# What arsenate reductase favors in a binder

The target is arsenate reductase from *Kordiimonas sediminis*; the sequence shown may be one domain of it.

Target sequence: MDAEGTAYNYHDFRKDGLDLALVERMLAGVGADTLVNKRGTTWRKLTDEQKAAVETDQVASLLVANDALIKRPVWEKDGVFRTGFAAKDMDALQTWLKS

Starting binder, the first reference: SKPRIKYYVRNDEEAIAAAFNLARIFGEAGIPVPIKLPLRDGIYLVRYDKETKEPTLRLIRRYNQ

Predicted complex (target, then binder):
């Protein structure tokens, strides 16, 4: 049995799908402030109503419809979620993935 | 316990980049983490090469066409 070569599964939103249930799990795990990318052109092109939806129970629907808003990569380990590869977080990410 | 790690991306390029970052982070710490990637055209393996100090990407199996 090969040891650690199959410890990771990747999920491509476009190939493997993205639905409301998955986005709701991500939101419950990290929160909208962490999950939503407000620095890109997709965010800037949203209407004021759409931007306001981030603060409401419609945020998951917004993200399913506009998956570029989701910060990537999203990591999931044992039901716990994190986002990104920010340089300051690399040691913490490594430690978490190893635990 | 056996860890179950998933990562979520929008395309093959992001999947490769994430796998390269993982292999580099752990490989530089001396922990080999080979990563199997089922991409659109086949299954690939990402490994850290200690000699070059860079991750590598190798096709293991092409899907039937």
């Amino acid at each position: 049995m090969d040891a650690e070569g199959t410890a990771y599964n990747y999920h491509d939103f476009r190939k493997d799908g993205l639905d409301l249930a998955l986005v709701e799990r991500m939101l419950a795990g990290v929160g909208a402030d962490t999950l939503v990318n407000k620095r890109g052109t997709t965010w800037r092109k949203l209407t004021d109503e759409q931007k306001a939806a981030v603060e409401t129970d419609q945020v998951a629907s917004l993200l399913v419809a506009n998956d570029a808003l989701i910060k990537r990569p999203v990591w999931e380990k044992d039901g716990v979620f994190r986002t990104g590869f920010a340089a300051k977080d690399m040691d913490a990410l490594q430690t978490w993935l190893k635990s | 316990s056996k860890p179950r790690i998933k990562y979520y991306v929008r395309n093959d390029e992001e999947a490769i980049a994430a796998a390269f970052n993982l292999a580099r982070i752990f490989g530089e710490a001396g922990i080999p983490v080979p990563i199997k990637l089922p991409l659109r055209d086949g299954i690939y393996l990402v490994r850290y090469d200690k000699e070059t100090k860079e991750p590598t990407l190798r096709l293991i199996r092409r899907y039937n066409q």

Every structure and every effect on binding described here is presumably a reasonable guess from a structure prediction model; none of it has been measured.

## 1. Lys6Gln + Ala29Tyr

Would you be able to tell me whether Lys6Gln + Ala29Tyr damages the interface between this binder and the target?

No, it likely benefits binding, and by a large margin. Position 6 lies on the binder's first strand, where lysine and glutamine alike pair backbone to backbone with the target's Glu76. Position 29 is in a loop. Alanine there only grazes the target's Gln94, and tyrosine finds no steady contact. Elsewhere, the binder's Pro3 now rests on the target's Tyr8 and Asn9, and its Arg4 pairs with the target's Ala7. The contacts don't show which edit brings this about. The mutant, with Gln6 and Tyr29, becomes the reference.

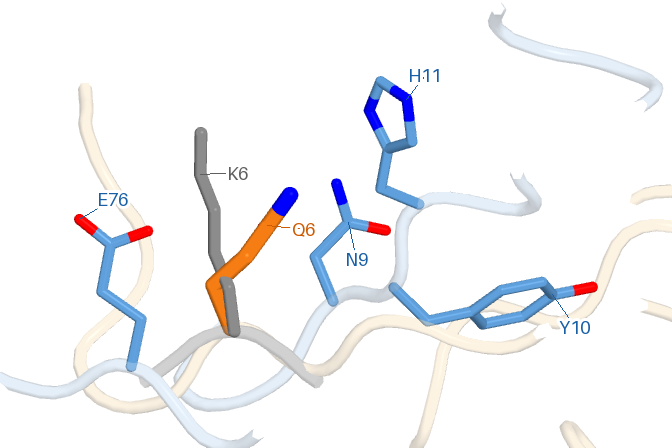
Lys6Gln on the binder, with the old side chain in gray, the new one in orange and the target's Asn9, Tyr10, His11 and Glu76 in blue. The close-ups each come from a single predicted structure, whose polar contacts are dashed; only those that persist from model to model count as bonds in the text.

## 2. Lys36Ile

Would Lys36Ile leave the binder binding the target any differently from the reference?

Yes, far more weakly, by prediction. Lys36 sits in a binder loop. Its backbone hydrogen-bonds to the target's Tyr10 and Lys15, and its side chain forms a salt bridge with the target's Asp16. Isoleucine gives all of that up for a contact with the target's Thr6, and the whole pose shifts. The likely reason is charge: an oily side chain cannot answer an aspartate. The reference stays as it is.

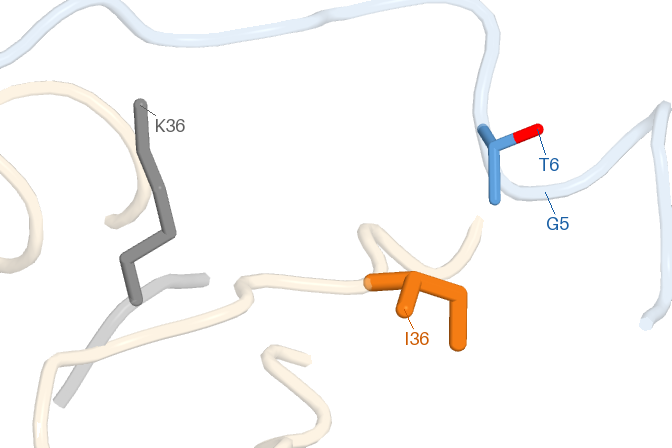
Lys36Ile, with the old binder laid onto the new pose and the target's Gly5 and Thr6 drawn.

## 3. Arg4His + Ile31Phe

Does Arg4His + Ile31Phe reduce binding to the target?

Yes, the predicted loss is large. Arg4, just before the first strand, pairs with the target's Ala7, while its side chain hydrogen-bonds to the backbone of the target's Leu97, Lys98 and Ser99. His4 touches only the target's Asn9. On the second strand, Ile31 leans on the target's Tyr8, but Phe31 holds nothing steadily. Histidine is shorter than arginine, which may be why it loses the end of the target chain. The two edits came together, so the blame can't be divided. The reference is unchanged.

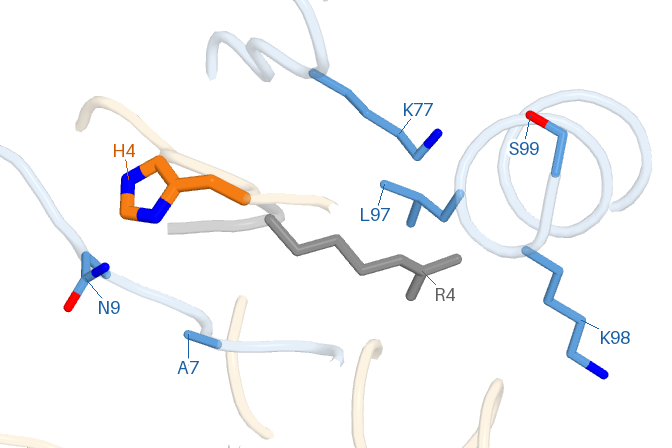
Arg4His on the binder, with the target's Ala7, Asn9, Lys77, Leu97, Lys98 and Ser99 drawn.

## 4. Arg10His

If you can, please tell me: with the Arg10His mutant, does the binder become less sticky toward the target?

Yes, much less sticky, according to the model. Arg10 sits in the loop after the first strand. It forms a salt bridge with the target's Asp67 and packs against Phe13, Arg14, Ala68 and Arg72, despite the like charges of the two arginines. His10 still hydrogen-bonds to Asp67, Arg14 and Arg72, but the salt bridge and the contact with Phe13 are gone. Histidine is mostly uncharged at neutral pH, so it probably answers the aspartate less well. The reference keeps Arg10.

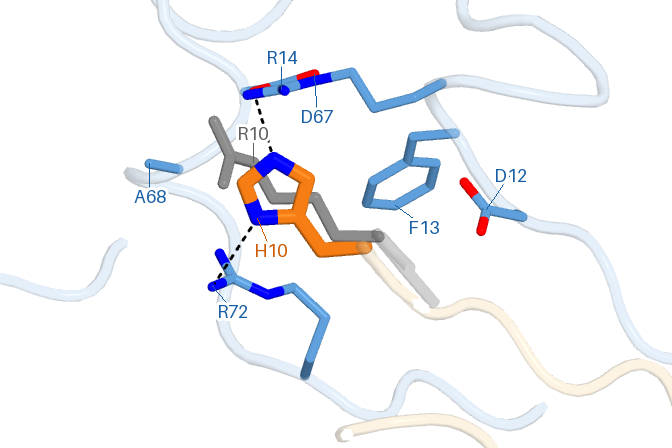
Arg10His on the binder, with the target's Asp12, Phe13, Arg14, Asp67, Ala68 and Arg72 drawn.

## 5. Ile5Arg + Ala18Leu

Would you be able to tell me whether Ile5Arg + Ala18Leu damages the interface between this binder and the target?

Yes, binding likely suffers badly. Ile5, on the first strand, is buried against the target's Tyr8, Trp75 and Leu97 and pairs with Ala7 and Asn9. Arg5 keeps the pairing with Asn9 but loses Ala7, and it now lies against the target's Lys77. On the first helix, Leu18 reaches more of the target than Ala18 did, adding Met1, Trp75 and Phe85 to Pro73. The pose shifts all the same. A charged side chain in an oily spot is a plausible cause, though the pair of edits leaves it unproven. The reference stands.

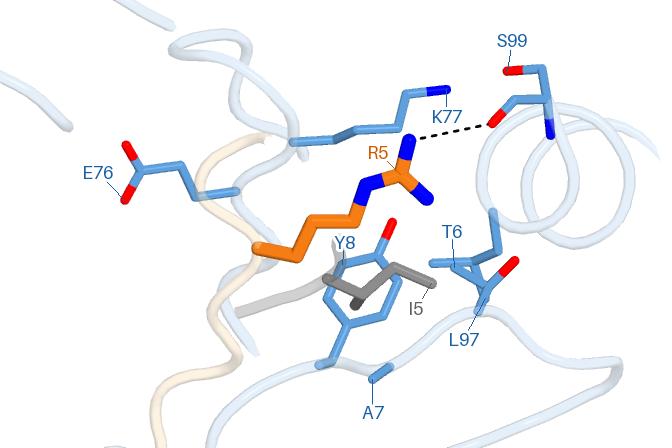
Ile5Arg on the binder, with the target's Thr6, Ala7, Tyr8, Glu76, Lys77, Leu97 and Ser99 drawn.

## 6. Arg10Lys + Ile31Leu

Would Arg10Lys + Ile31Leu leave the binder binding the target any differently from the reference?

Yes, far more weakly, the model expects. Lys10 keeps the positive charge of Arg10, yet it loses the salt bridge with the target's Asp67 and does little more than brush Arg14. Leu31 trades the target's Tyr8 for Gln94. The pose moves, and the binder's Arg4 and Ile5 both stop pairing with the target's Ala7. Charge alone may not be enough at position 10, where arginine's broader polar head offers more ways to bond. Ile31Leu could share the blame, and the reference does not change.

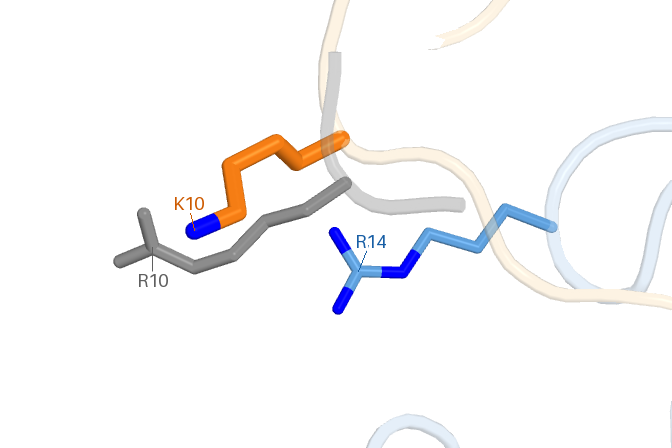
Arg10Lys, with the old binder laid onto the new pose and the target's Arg14 drawn.

## 7. Ala15Ile

Does Ala15Ile reduce binding to the target?

Yes, it is predicted to reduce it, plainly but less drastically than a large loss would. Ala15 is on the first helix, against the target's Tyr10. Ile15 leaves Tyr10 and settles on the target's Arg72, Pro73 and Phe85. The pose shifts, Arg4 of the binder no longer pairs with the target's Ala7, and Ile5 loses Trp75. The new contacts look respectable, so the trouble is probably bulk where the helix sits close. The reference keeps its alanine.

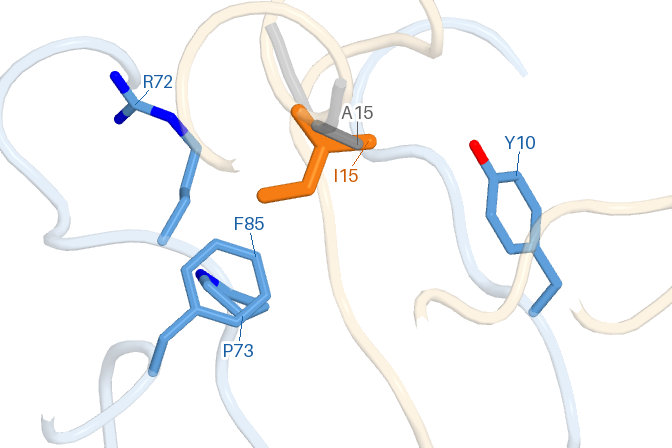
Ala15Ile, with the old binder laid onto the new pose and the target's Tyr10, Arg72, Pro73 and Phe85 drawn.

## 8. Leu22Thr + Pro32Leu

If you can, please tell me: with the Leu22Thr + Pro32Leu mutant, does the binder become less sticky toward the target?

Yes, far less sticky, by prediction. Leu22, on the first helix, covers the target's Tyr8 and Trp75; Thr22 reaches only Tyr8. On the second strand, Pro32 scarcely meets Tyr8, whereas Leu32 finds the target's Thr6. Threonine is smaller and more polar than leucine, so it likely covers those aromatic rings less well. Again, two edits arrive together and neither can be singled out. The reference remains.

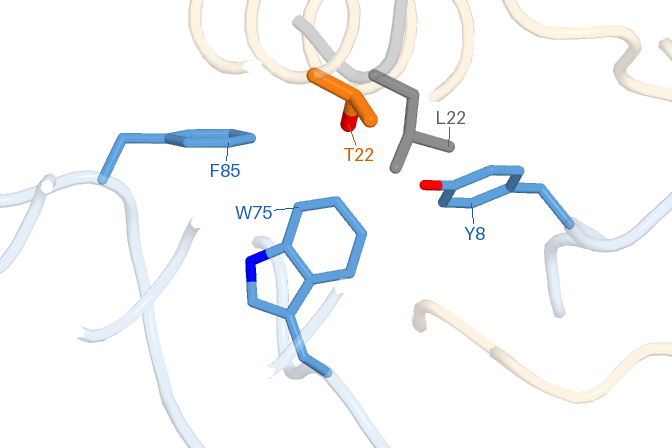
Leu22Thr on the binder, with the target's Tyr8, Trp75 and Phe85 drawn.

## 9. Lys36Glu

Would you be able to tell me whether Lys36Glu damages the interface between this binder and the target?

Yes, binding likely suffers, and heavily. Here the loop lysine from the second trial has its charge reversed. Glu36 loses the backbone bonds to the target's Tyr10 and Lys15 and the salt bridge with Asp16, keeping just a glancing touch on Met1. Nearby, the binder's Asp12 also lets go of the target's Lys15. A negative side chain would be expected to repel Asp16. The reference still carries Lys36.

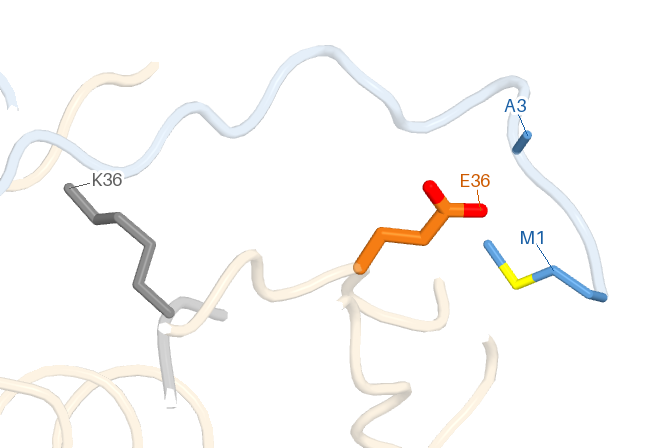
Lys36Glu, with the old binder laid onto the new pose and the target's Met1 and Ala3 drawn.

## 10. Val9Tyr

Would Val9Tyr leave the binder binding the target any differently from the reference?

Yes, much more weakly, as far as the model can tell. Val9, near the end of the first strand, pairs with the target's His11 and Phe13 and packs against Tyr10 and Asp12. With Tyr9, the model cannot settle on a trustworthy arrangement, so there are no new contacts to read. Tyrosine is far larger than valine, and lack of room is a reasonable guess. The reference holds.

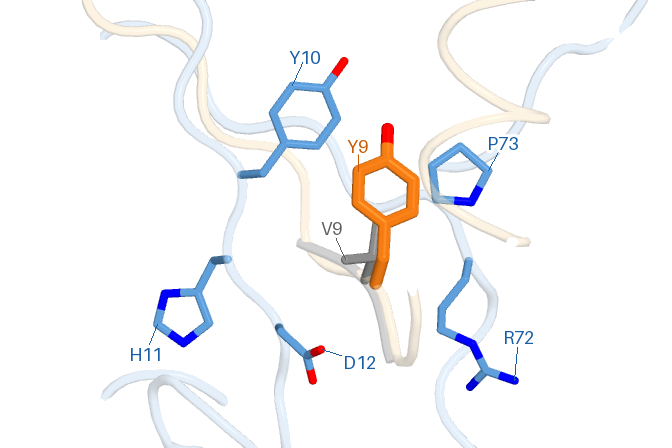
Val9Tyr on the binder, with the target's Tyr10, His11, Asp12, Arg72 and Pro73 drawn.

## 11. Gln6Lys

Does Gln6Lys reduce binding to the target?

No, it is predicted to increase it, by a plain margin. This edit restores the original lysine while Tyr29 stays. The backbone pairing with the target's Glu76 is the same before and after. What changes is next door: the binder's Tyr8 now packs against Glu76 and gives up Met26. A positive side chain near an acidic one is a plausible benefit, although no salt bridge appears. This mutant, with Lys6 and Tyr29, is the new reference.

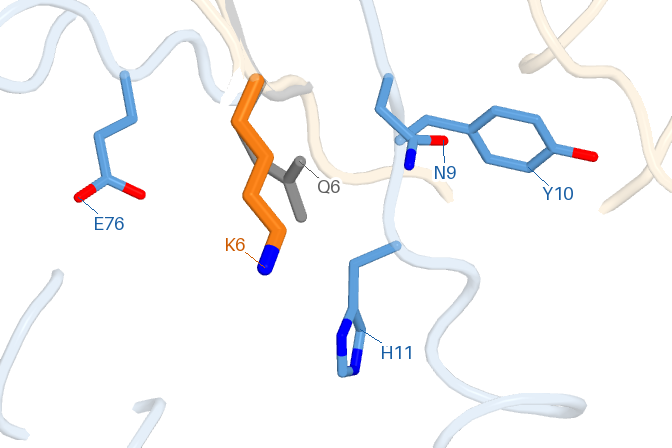
Gln6Lys on the binder, with the target's Asn9, Tyr10, His11 and Glu76 drawn.

## 12. Tyr7Phe

If you can, please tell me: with the Tyr7Phe mutant, does the binder become less sticky toward the target?

Yes, much less sticky, in the model's view. Tyr7 is in the middle of the first strand, pairing with the target's Asn9 and His11 and packing on Asn9, Tyr10 and Trp75. Phe7 keeps the pairing, loses the packing on Asn9, and adds Tyr8 and Phe85. Yet the pose shifts. The edit removes only a hydroxyl, so that polar group probably matters, but the contacts name no partner for it. The reference keeps Tyr7.

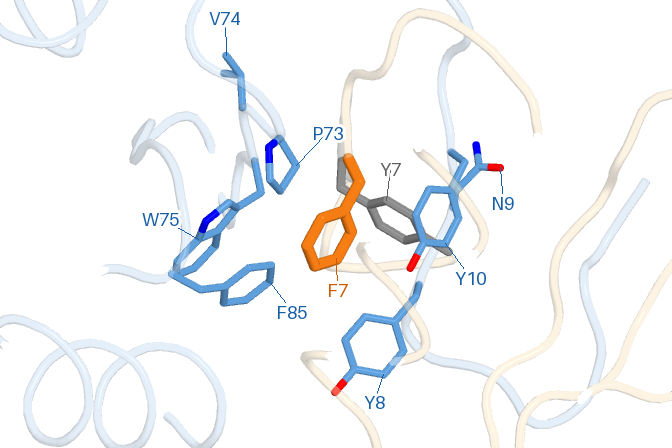
Tyr7Phe on the binder, with the target's Tyr8, Asn9, Tyr10, Pro73, Val74, Trp75 and Phe85 drawn.

## 13. Lys36Ile

Would you be able to tell me whether Lys36Ile damages the interface between this binder and the target?

Yes, binding likely suffers greatly. This is the second trial's edit, now made with Lys6 in place of Gln6. Ile36 has no steady contact at all, so the bonds to the target's Tyr10 and Lys15 and the salt bridge with Asp16 vanish once more. The binder's Arg4 also loses its grip on the backbone of the target's Lys98. The missing charge remains the simplest explanation. The reference is kept.

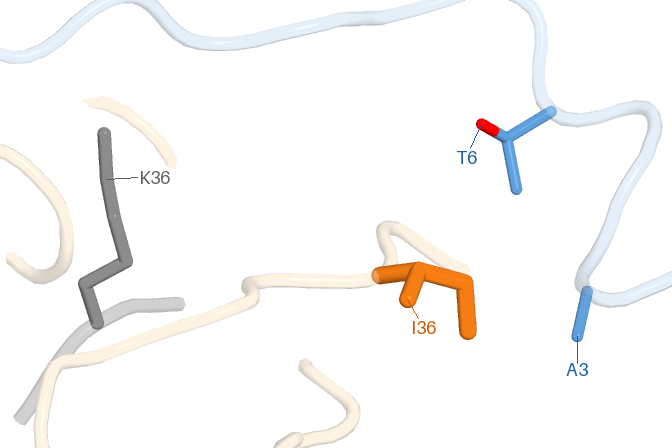
Lys36Ile, with the old binder laid onto the new pose and the target's Ala3 and Thr6 drawn.

## 14. Tyr7Trp + Pro34Ala

Would Tyr7Trp + Pro34Ala leave the binder binding the target any differently from the reference?

Yes, far more weakly, by prediction. Trp7 keeps its strand pairing and its contacts with the target's Tyr10 and Trp75, swapping Asn9 for Pro73. Pro34, on the second strand, packs on the target's Ala3, Thr6 and Asn9; Ala34 hardly reaches the target. The pose shifts, and Arg4 of the binder stops pairing with Ala7. Tryptophan's size and alanine's smallness are both suspects, and this mutant cannot separate them. The reference stays.

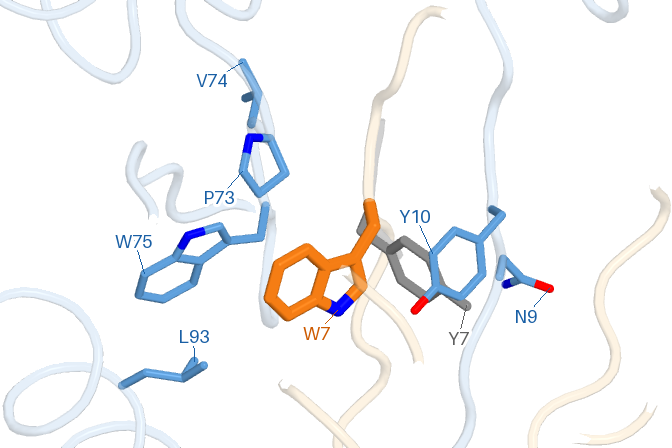
Tyr7Trp on the binder, with the target's Asn9, Tyr10, Pro73, Val74, Trp75 and Leu93 drawn.

## 15. Glu14Phe + Pro34Tyr

Does Glu14Phe + Pro34Tyr reduce binding to the target?

Yes, the model expects a large reduction. Glu14, on the first helix, forms a salt bridge with the target's Arg72, and Pro34 packs as described above. With both replaced, no reliable pose emerges, so the new contacts can't be read. Phenylalanine cannot supply the negative charge that Arg72 had, which may contribute, but the share of each edit is unknown. The reference is untouched.

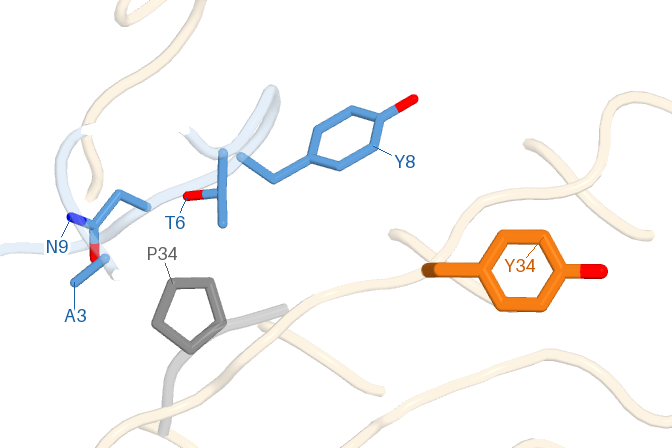
Pro34Tyr, with the mutant laid onto the earlier design's pose and the target's Ala3, Thr6, Tyr8 and Asn9 drawn.

## 16. Tyr7Trp

If you can, please tell me: with the Tyr7Trp mutant, does the binder become less sticky toward the target?

Yes, much less sticky, by prediction. Alone, Trp7 keeps its pairing with the target's Asn9 and His11 but packs on Tyr8 and Tyr10, losing Trp75. The pose shifts, and the binder's Arg4 drops its bonds to the backbone of the target's Lys98 and Ser99. So this edit is enough for a large predicted loss without any change at Pro34. Like phenylalanine, tryptophan lacks tyrosine's hydroxyl; it is also bulkier. Tyr7 stays in the reference.

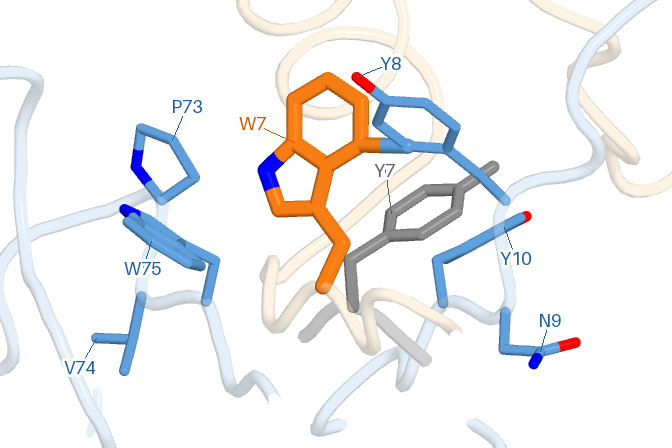
Tyr7Trp on the binder, with the target's Tyr8, Asn9, Tyr10, Pro73, Val74 and Trp75 drawn.

## 17. Tyr7Trp + Lys36Ile

Would you be able to tell me whether Tyr7Trp + Lys36Ile damages the interface between this binder and the target?

Yes, binding likely suffers severely. Each edit has already been costly alone, and together they leave the model without a dependable pose. With no contacts to compare, the sensible inference is that neither repairs the other: the salt bridge partner for the target's Asp16 is still missing, and so is tyrosine at position 7. The reference is retained.

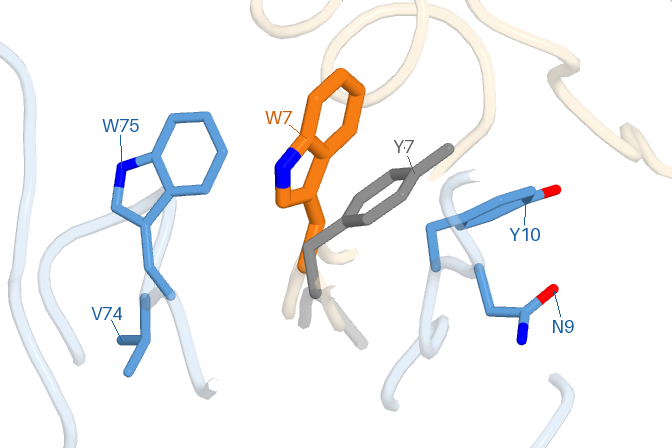
Tyr7Trp on the binder, with the target's Asn9, Tyr10, Val74 and Trp75 drawn.

## What this target wants from a binder

The best design overall is the mutant from trial 11: SKPRIKYYVRNDEEAIAAAFNLARIFGEYGIPVPIKLPLRDGIYLVRYDKETKEPTLRLIRRYNQ

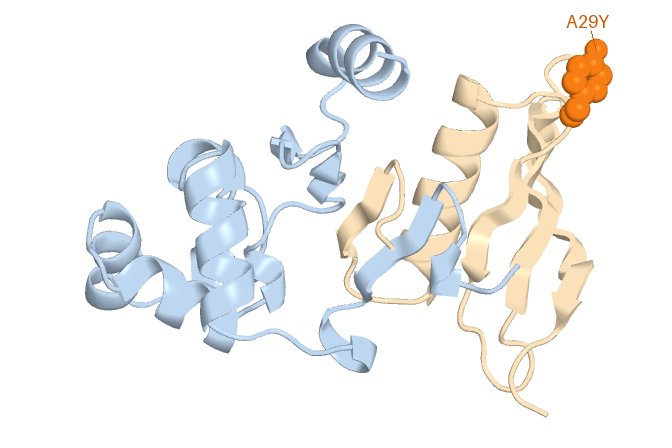
The whole final complex, with the target in pale blue, the binder in pale orange and the side chains that differ from the start as orange spheres.

With lysine back at position 6, this design differs from the start only by Ala29Tyr, and it is predicted to bind far better. That isolates the benefit of Tyr29, though its contacts don't explain it.

The predictions favor a first strand, residues 5 to 9, that pairs with the target's backbone on both sides, around Ala7 to Phe13 and Val74 to Glu76. Keeping those pairs is not sufficient. Position 7 wants tyrosine, since phenylalanine and tryptophan each fail alone. Position 9 favors a compact valine over tyrosine. Position 5 appears to want an oily side chain, and position 6 does better with lysine than glutamine when Tyr29 is present.

Around the strand, charge matters. Lys36 faces the target's Asp16, and neither an oily nor a negative replacement is tolerated. Arg10 faces Asp67; histidine fails alone, and lysine fails alongside another edit. Arg4 and Glu14 look useful for holding the end of the target chain and Arg72, but both were tested only in pairs.

On the helix, position 15 should stay small, and Leu22 probably serves best as an oily cover for Tyr8 and Trp75. The evidence on Pro34 and Ile31 is mixed with other edits. What to avoid, then, is extra bulk at positions 9 and 15, lost charge at 10 and 36, and any change to Tyr7 like those tried here.